Target: PanD regulatory factor from Xenorhabdus.

Target sequence: MKLTIKPIRVLSQQDKIDLKKIWPEQDTQEWEVLLAGDQKLFVAQFNGRLLAAVKVTLNSSTGILEDFCVREVTRRRGVGSYLLEQVKAAFPEINRWEWSLNHFPDIHDPALSGFMAACDFRYDAQKNDYYCE

Starting minibinder: MELEFFEEDGKNYVIITFESEGKEVRLRLEFEIVIDEEGKEPPKLYITIEEDQYLERLEEEGVEPSEELIEEIISKTKEYYRENGTDVNDVLII

All structures and binding outcomes here come from computation, not from laboratory measurement.

## Design 1

What happens when the starting binder takes D to N at position 52, E to P at 71, D to G at 90 and I to V at 94?

Result: Predicted binding is greatly reduced, and no reliable pose emerges. The mutations remove acids that paired with target K21 and R77, put a proline in helix 2, and shorten the side chain resting on target R49 and L51. Any of these could contribute.

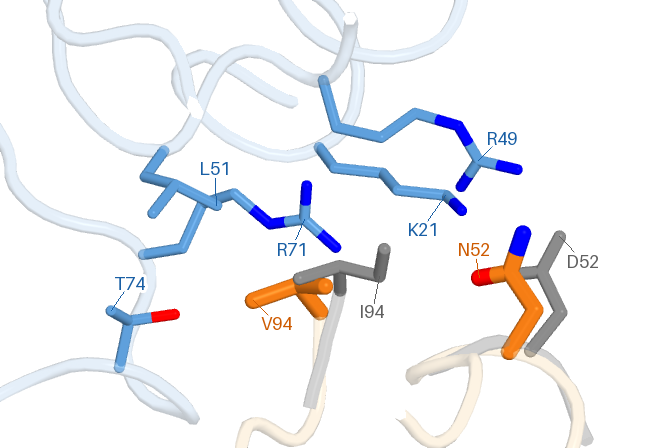
I to V at position 94 and D to N at 52, overlaid on the earlier pose near target K21, R49 and L51, with old side chains gray, new ones orange and target residues blue. The close-ups each come from a single predicted structure, whose polar contacts are dashed; the text goes by what most predictions agree on, which may be fewer bonds.

## Design 2

How does the binder fare with D to S at position 36, Y to E at 46, D to S at 52 and E to L at 67?

Result: The modelled interaction gets much weaker, leaving the binder's placement uncertain. Previously, binder D36 hydrogen-bonded to the backbone of target M1 and K2, binder Y46 lay against target F46, and the other acids paired with target K21 and R76. The effects cannot be separated.

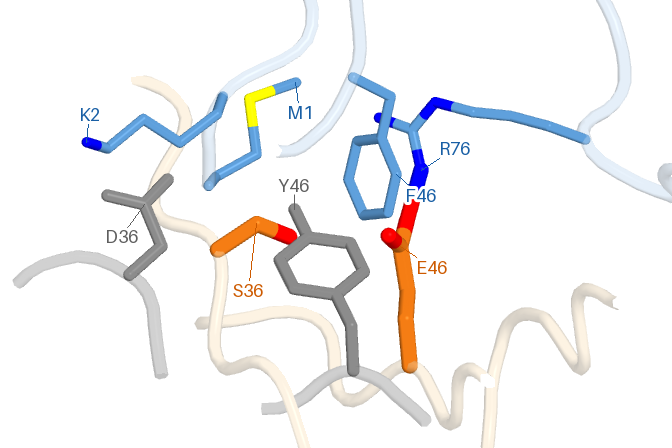
Y to E at position 46 and D to S at 36, with target M1, K2 and F46.

## Design 3

What comes of V to I at position 34 with E to I at 67?

Result: Predicted binding is essentially unchanged, so neither mutation is kept. Binder position 34 still touches target N47. Position 67 trades its salt bridge with target R76 for packing against the same arginine, which may compensate.

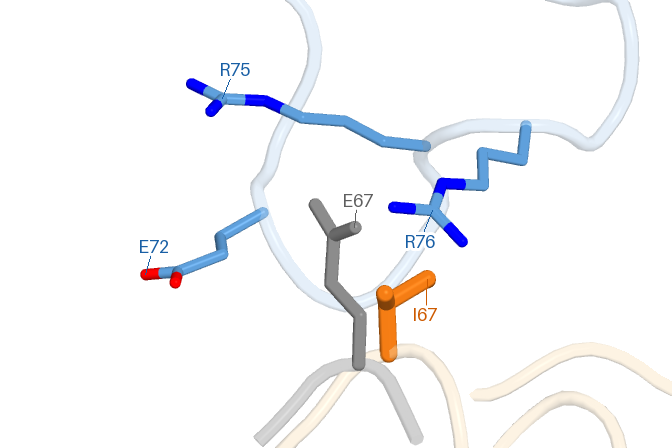
E to I at position 67, with target E72, R75 and R76.

## Design 4

What about E to D at positions 50 and 71, I to P at 74 and I to L at 93?

Result: The modelled interaction gets weaker. Binder D50 keeps the salt bridge to target R49, but positions 71 and 74 lose their hold on target R77, perhaps because proline disturbs helix 2. Binder L93 only grazes target R71 and V73, and its backbone bond to target T74 is gone.

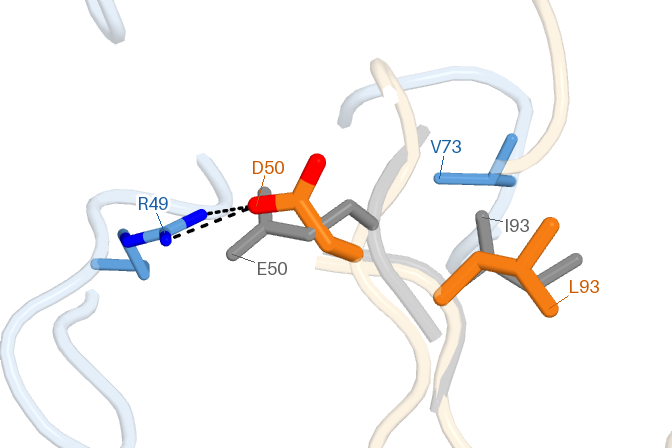
I to L at position 93 and E to D at 50, with target R49 and V73.

## Design 5

What does I to F at position 94 do alone?

Result: Predicted binding is sharply reduced, with no dependable pose. The binder's last residue, I94, sits against target R49 and L51 and makes backbone hydrogen bonds to target R49 and R71. An aromatic ring may be too bulky for that arrangement.

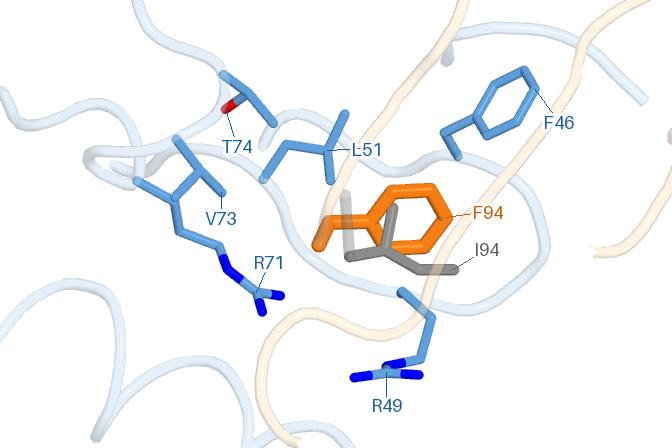
I to F at position 94, with target R49, L51 and R71.

## Design 6

Does E to Y at position 67 make a difference?

Result: The modelled interaction stays about as strong, and the mutation is dropped. Tyrosine lies against target R75 and R76 in place of the salt bridge to R76. As in design 3, packing seems able to substitute for charge here.

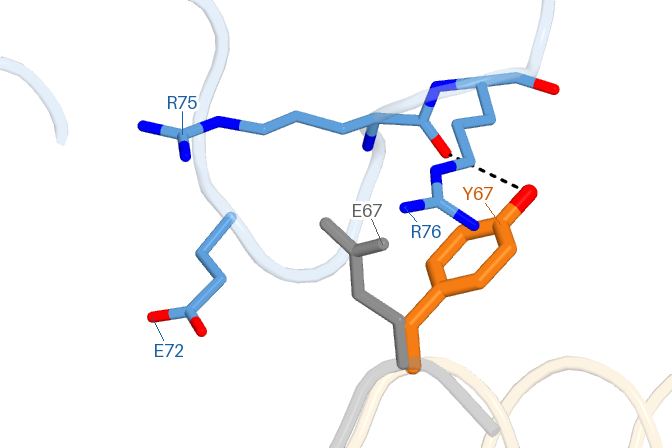
E to Y at position 67, with target E72, R75 and R76.

## Design 7

What follows from E to Q at position 30?

Result: Predicted binding is effectively unchanged. Neither side chain on strand 3 makes lasting contact with the target. Elsewhere, binder D36 gains packing against target M1, without evident benefit.

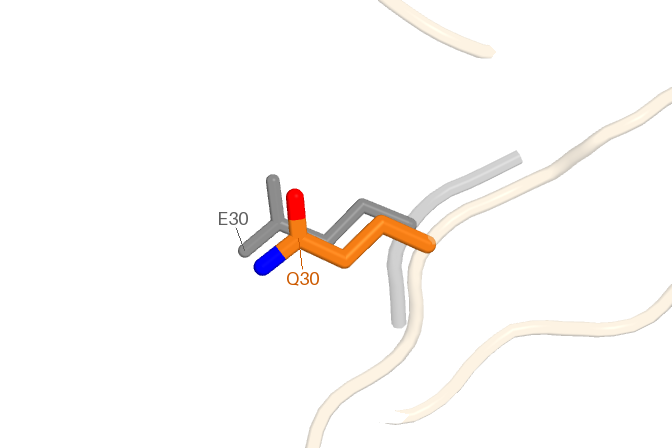
E to Q at position 30, with no target residue near enough to draw.

## Design 8

How does I to D at position 94 turn out?

Result: The modelled interaction gets far weaker, and the binder cannot be placed with confidence. Although target R49 and R71 are positively charged, aspartate probably cannot replace isoleucine's packing on target R49 and L51. Together with design 5, this suggests that both shape and nonpolar character matter.

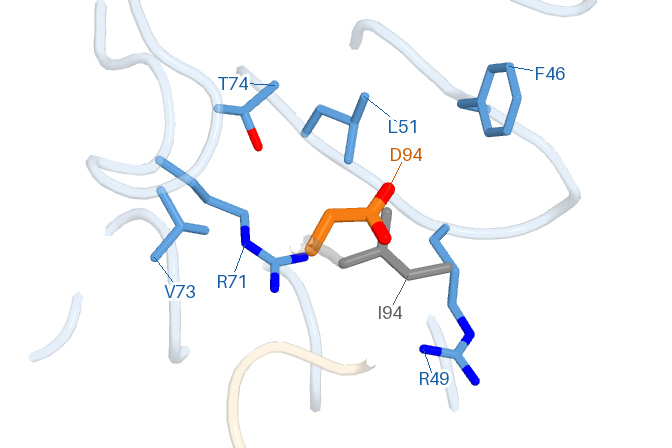
I to D at position 94, overlaid on the earlier pose near target R49, L51 and R71.

## Design 9

What is the effect of D to N at position 9 with E to D at 50?

Result: Predicted binding is about unchanged, so the start remains the running best. Binder position 9 has no stable target contact, and the shorter acid at 50 still reaches target R49. Binder V91 gains a backbone bond to target R77, while binder E71 loses its salt bridge to R77 and binder I93 its backbone bond to target T74.

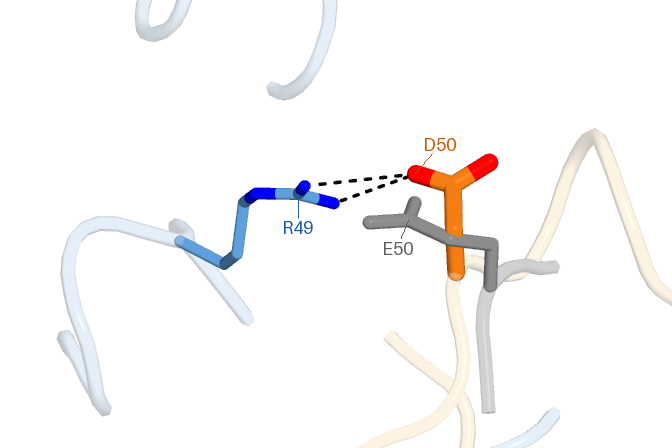
E to D at position 50, with target R49.

## Design 10

What does L to W at position 92 do?

Result: The modelled interaction gets stronger, making this the running best. Leucine on strand 6 touched only target F46, whereas tryptophan also reaches target L51, T74, R77 and V79. Its broad ring probably covers a largely nonpolar patch that leucine leaves open. The bond changes at binder positions 71, 91 and 93 repeat those of design 9, which points to packing as the source of the gain.

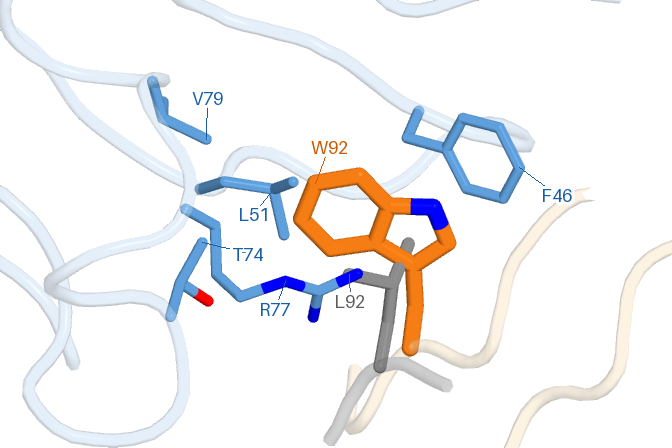
L to W at position 92, with target F46, L51, T74, R77 and V79.

## Design 11

With binder W92 in place, what comes of K to E at position 40, I to V at 70, E to L at 71 and V to L at 91?

Result: Predicted binding is improved, and all four mutations carry forward. Binder E71 had only brushed target R76, but L71 lies against target R76 and R77, plausibly along their hydrocarbon stems. Binder V70 eases away from target V73 while binder Y54 comes into contact with it. Binder L91 keeps the backbone bond to target R77, and position 40 remains without a steady partner. No single mutation can take the credit.

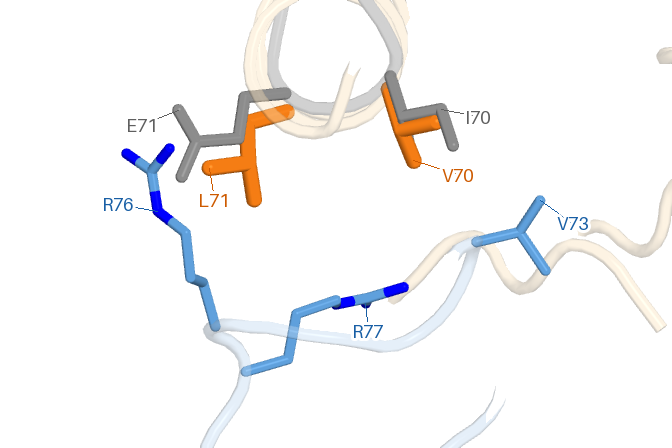
E to L at position 71 and I to V at 70, with target V73, R76 and R77.

## Design 12

How do V to N at position 34 and I to S at 93 fare?

Result: The modelled interaction gets much weaker, and no trustworthy pose remains. Binder V34 rested on target N47, and binder I93 on target V73. Polar replacements may undermine that packing at either site or both.

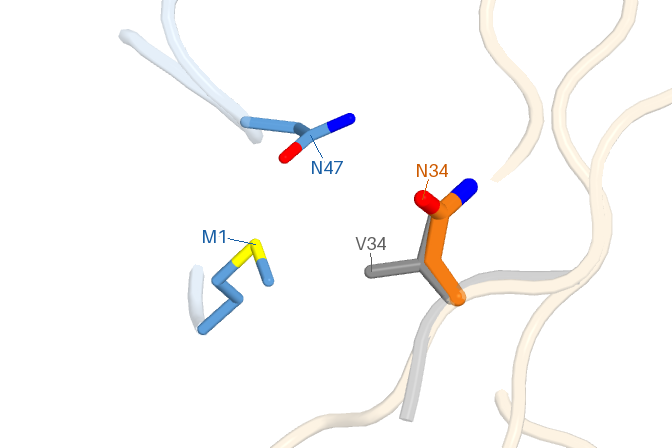
V to N at position 34, overlaid on the earlier pose near target M1 and N47.

## Design 13

What happens with E to D at position 50 and W to D at 92?

Result: Predicted binding is greatly reduced, and the binder shifts. Its D92 touches target R76 instead of the patch tryptophan covered, and binder Y54 and E67 lose their packing. Binder D50 still pairs with target R49 and was tolerated in design 9, so losing tryptophan is the likelier cause.

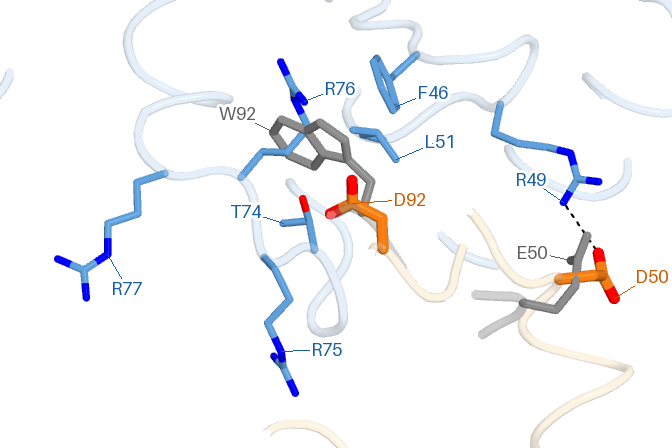
W to D at position 92 and E to D at 50, with target F46, R49, L51 and R76.

## Design 14

What about E to W at position 51, I to W at 74, W to T at 92 and I to Q at 94?

Result: The modelled interaction gets far weaker, with no convincing pose. Bulky rings replace the binder's acid facing target R71 and its isoleucine facing target R77, while the packing residues at 92 and 94 turn polar. Several disruptions may add up.

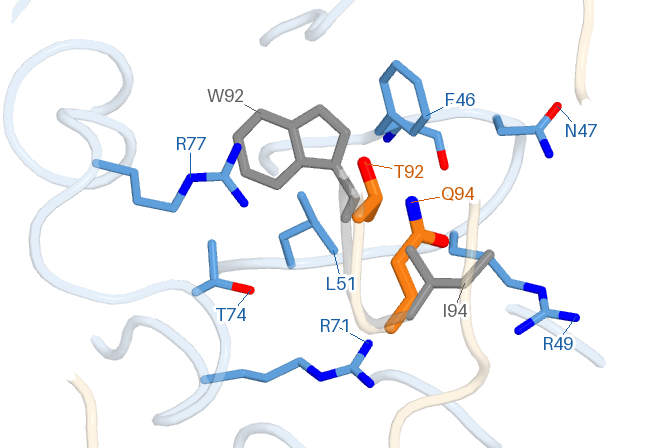
W to T at position 92 and I to Q at 94, overlaid on the earlier pose near target F46, R49 and L51.

## Design 15

What if L to E at position 71 and W to L at 92 restore the starting residues there?

Result: Predicted binding is reduced by a wide margin. Binder L92 reaches only target F46, and binder E71 skims target R75 instead of packing on target R76 and R77. Binder K78 also ends up near the like-charged target R77. Lost packing is a plausible explanation, though each mutation's share is unknown.

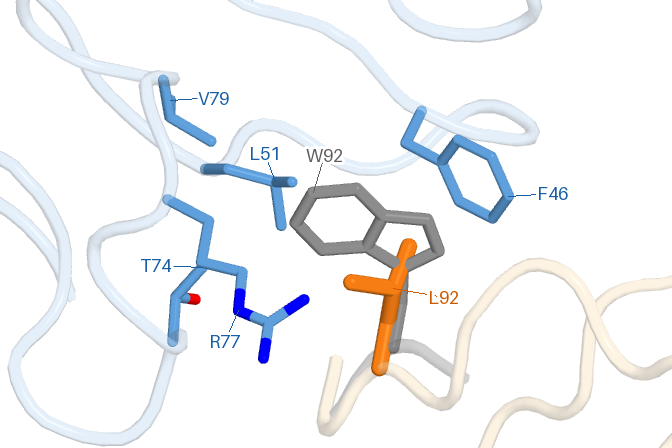
W to L at position 92, with target F46, L51, T74, R77 and V79.

## Design 16

How does the binder respond to V to L at position 34 and P to Q at 65?

Result: The modelled interaction gets stronger, and this becomes the running best. The longer leucine keeps contact with target N47 and extends to target M1. Binder Q65, in a loop, lightly touches target E72 and V73, where proline grazed only E72. The added packing may help, but neither mutation is tested alone.

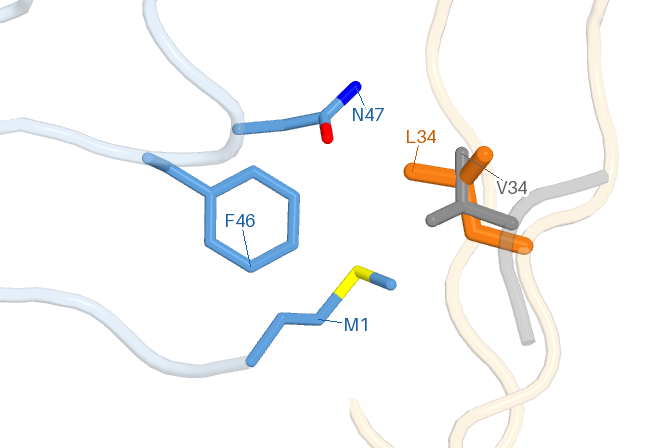
V to L at position 34, with target M1, F46 and N47.

## Design 17

What is the effect of E to P at position 51?

Result: Predicted binding is sharply reduced, and the pose becomes uncertain. Binder E51 formed a salt bridge with target R71 and leaned on target V73. Proline removes the charge and may also distort helix 1.

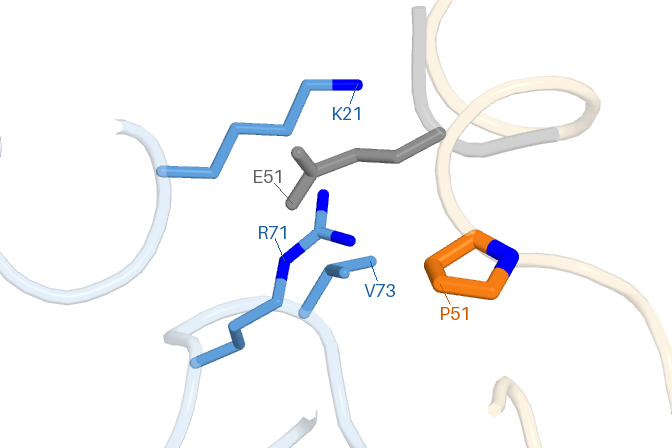
E to P at position 51, with target K21, R71 and V73.

## Design 18

What comes of E to S at position 30 with W to L at 92?

Result: The modelled interaction gets much weaker. Leucine again retains only target F46 from tryptophan's patch, and binder L34, D36 and Y46 lose contacts with target M1. Position 30 has no lasting target contact before or after, so the change at 92 is probably responsible.

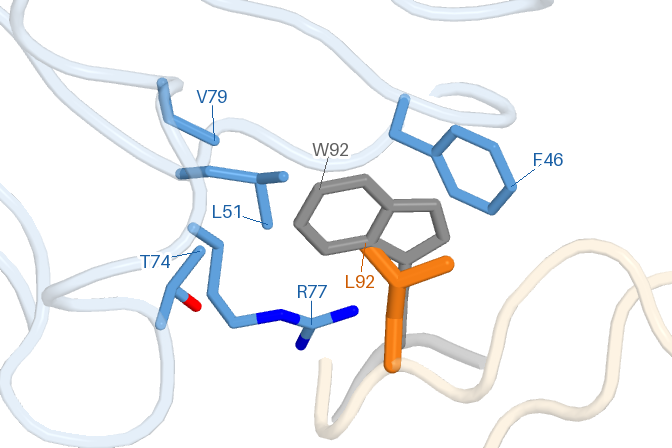
W to L at position 92, with target F46, L51, T74, R77 and V79.

## The overall best

Design 16 is the best, with predicted binding greatly improved over the start. It carries the mutations of designs 10, 11 and 16.

Final sequence: MELEFFEEDGKNYVIITFESEGKEVRLRLEFEILIDEEGEEPPKLYITIEEDQYLERLEEEGVEQSEELVLEIISKTKEYYRENGTDVNDLWII

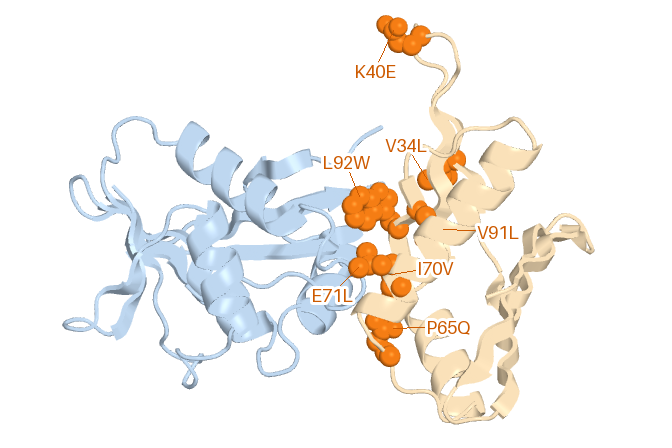
The whole final complex, with the target pale blue, the binder pale orange and side chains that differ from the start as orange spheres.

## What does this target want from a binder?

The predictions favor well-fitted nonpolar side chains on the binder's strand 6. The clearest cases are tryptophan at 92, spanning target F46, L51, T74, R77 and V79, and isoleucine at 94 against target R49. The best design also places binder I93 on target V73, binder L71 and I74 along target R77, and binder L34 on target M1 and N47, although these positions were only varied alongside others.

Around this packing, the favored design sets binder acids against target bases: E50 with R49, E51 with R71, D52 with K21, E67 and E68 with R76, and D90 with R77. A nearby arginine does not always call for an acid, however, since binder position 67 tolerates isoleucine or tyrosine and position 71 does well with leucine.

The predictions argue against smaller or polar residues at binder position 92, phenylalanine or aspartate at 94, and proline at 51. With less certainty, they also disfavor prolines in helix 2 and making positions 34 and 93 polar together.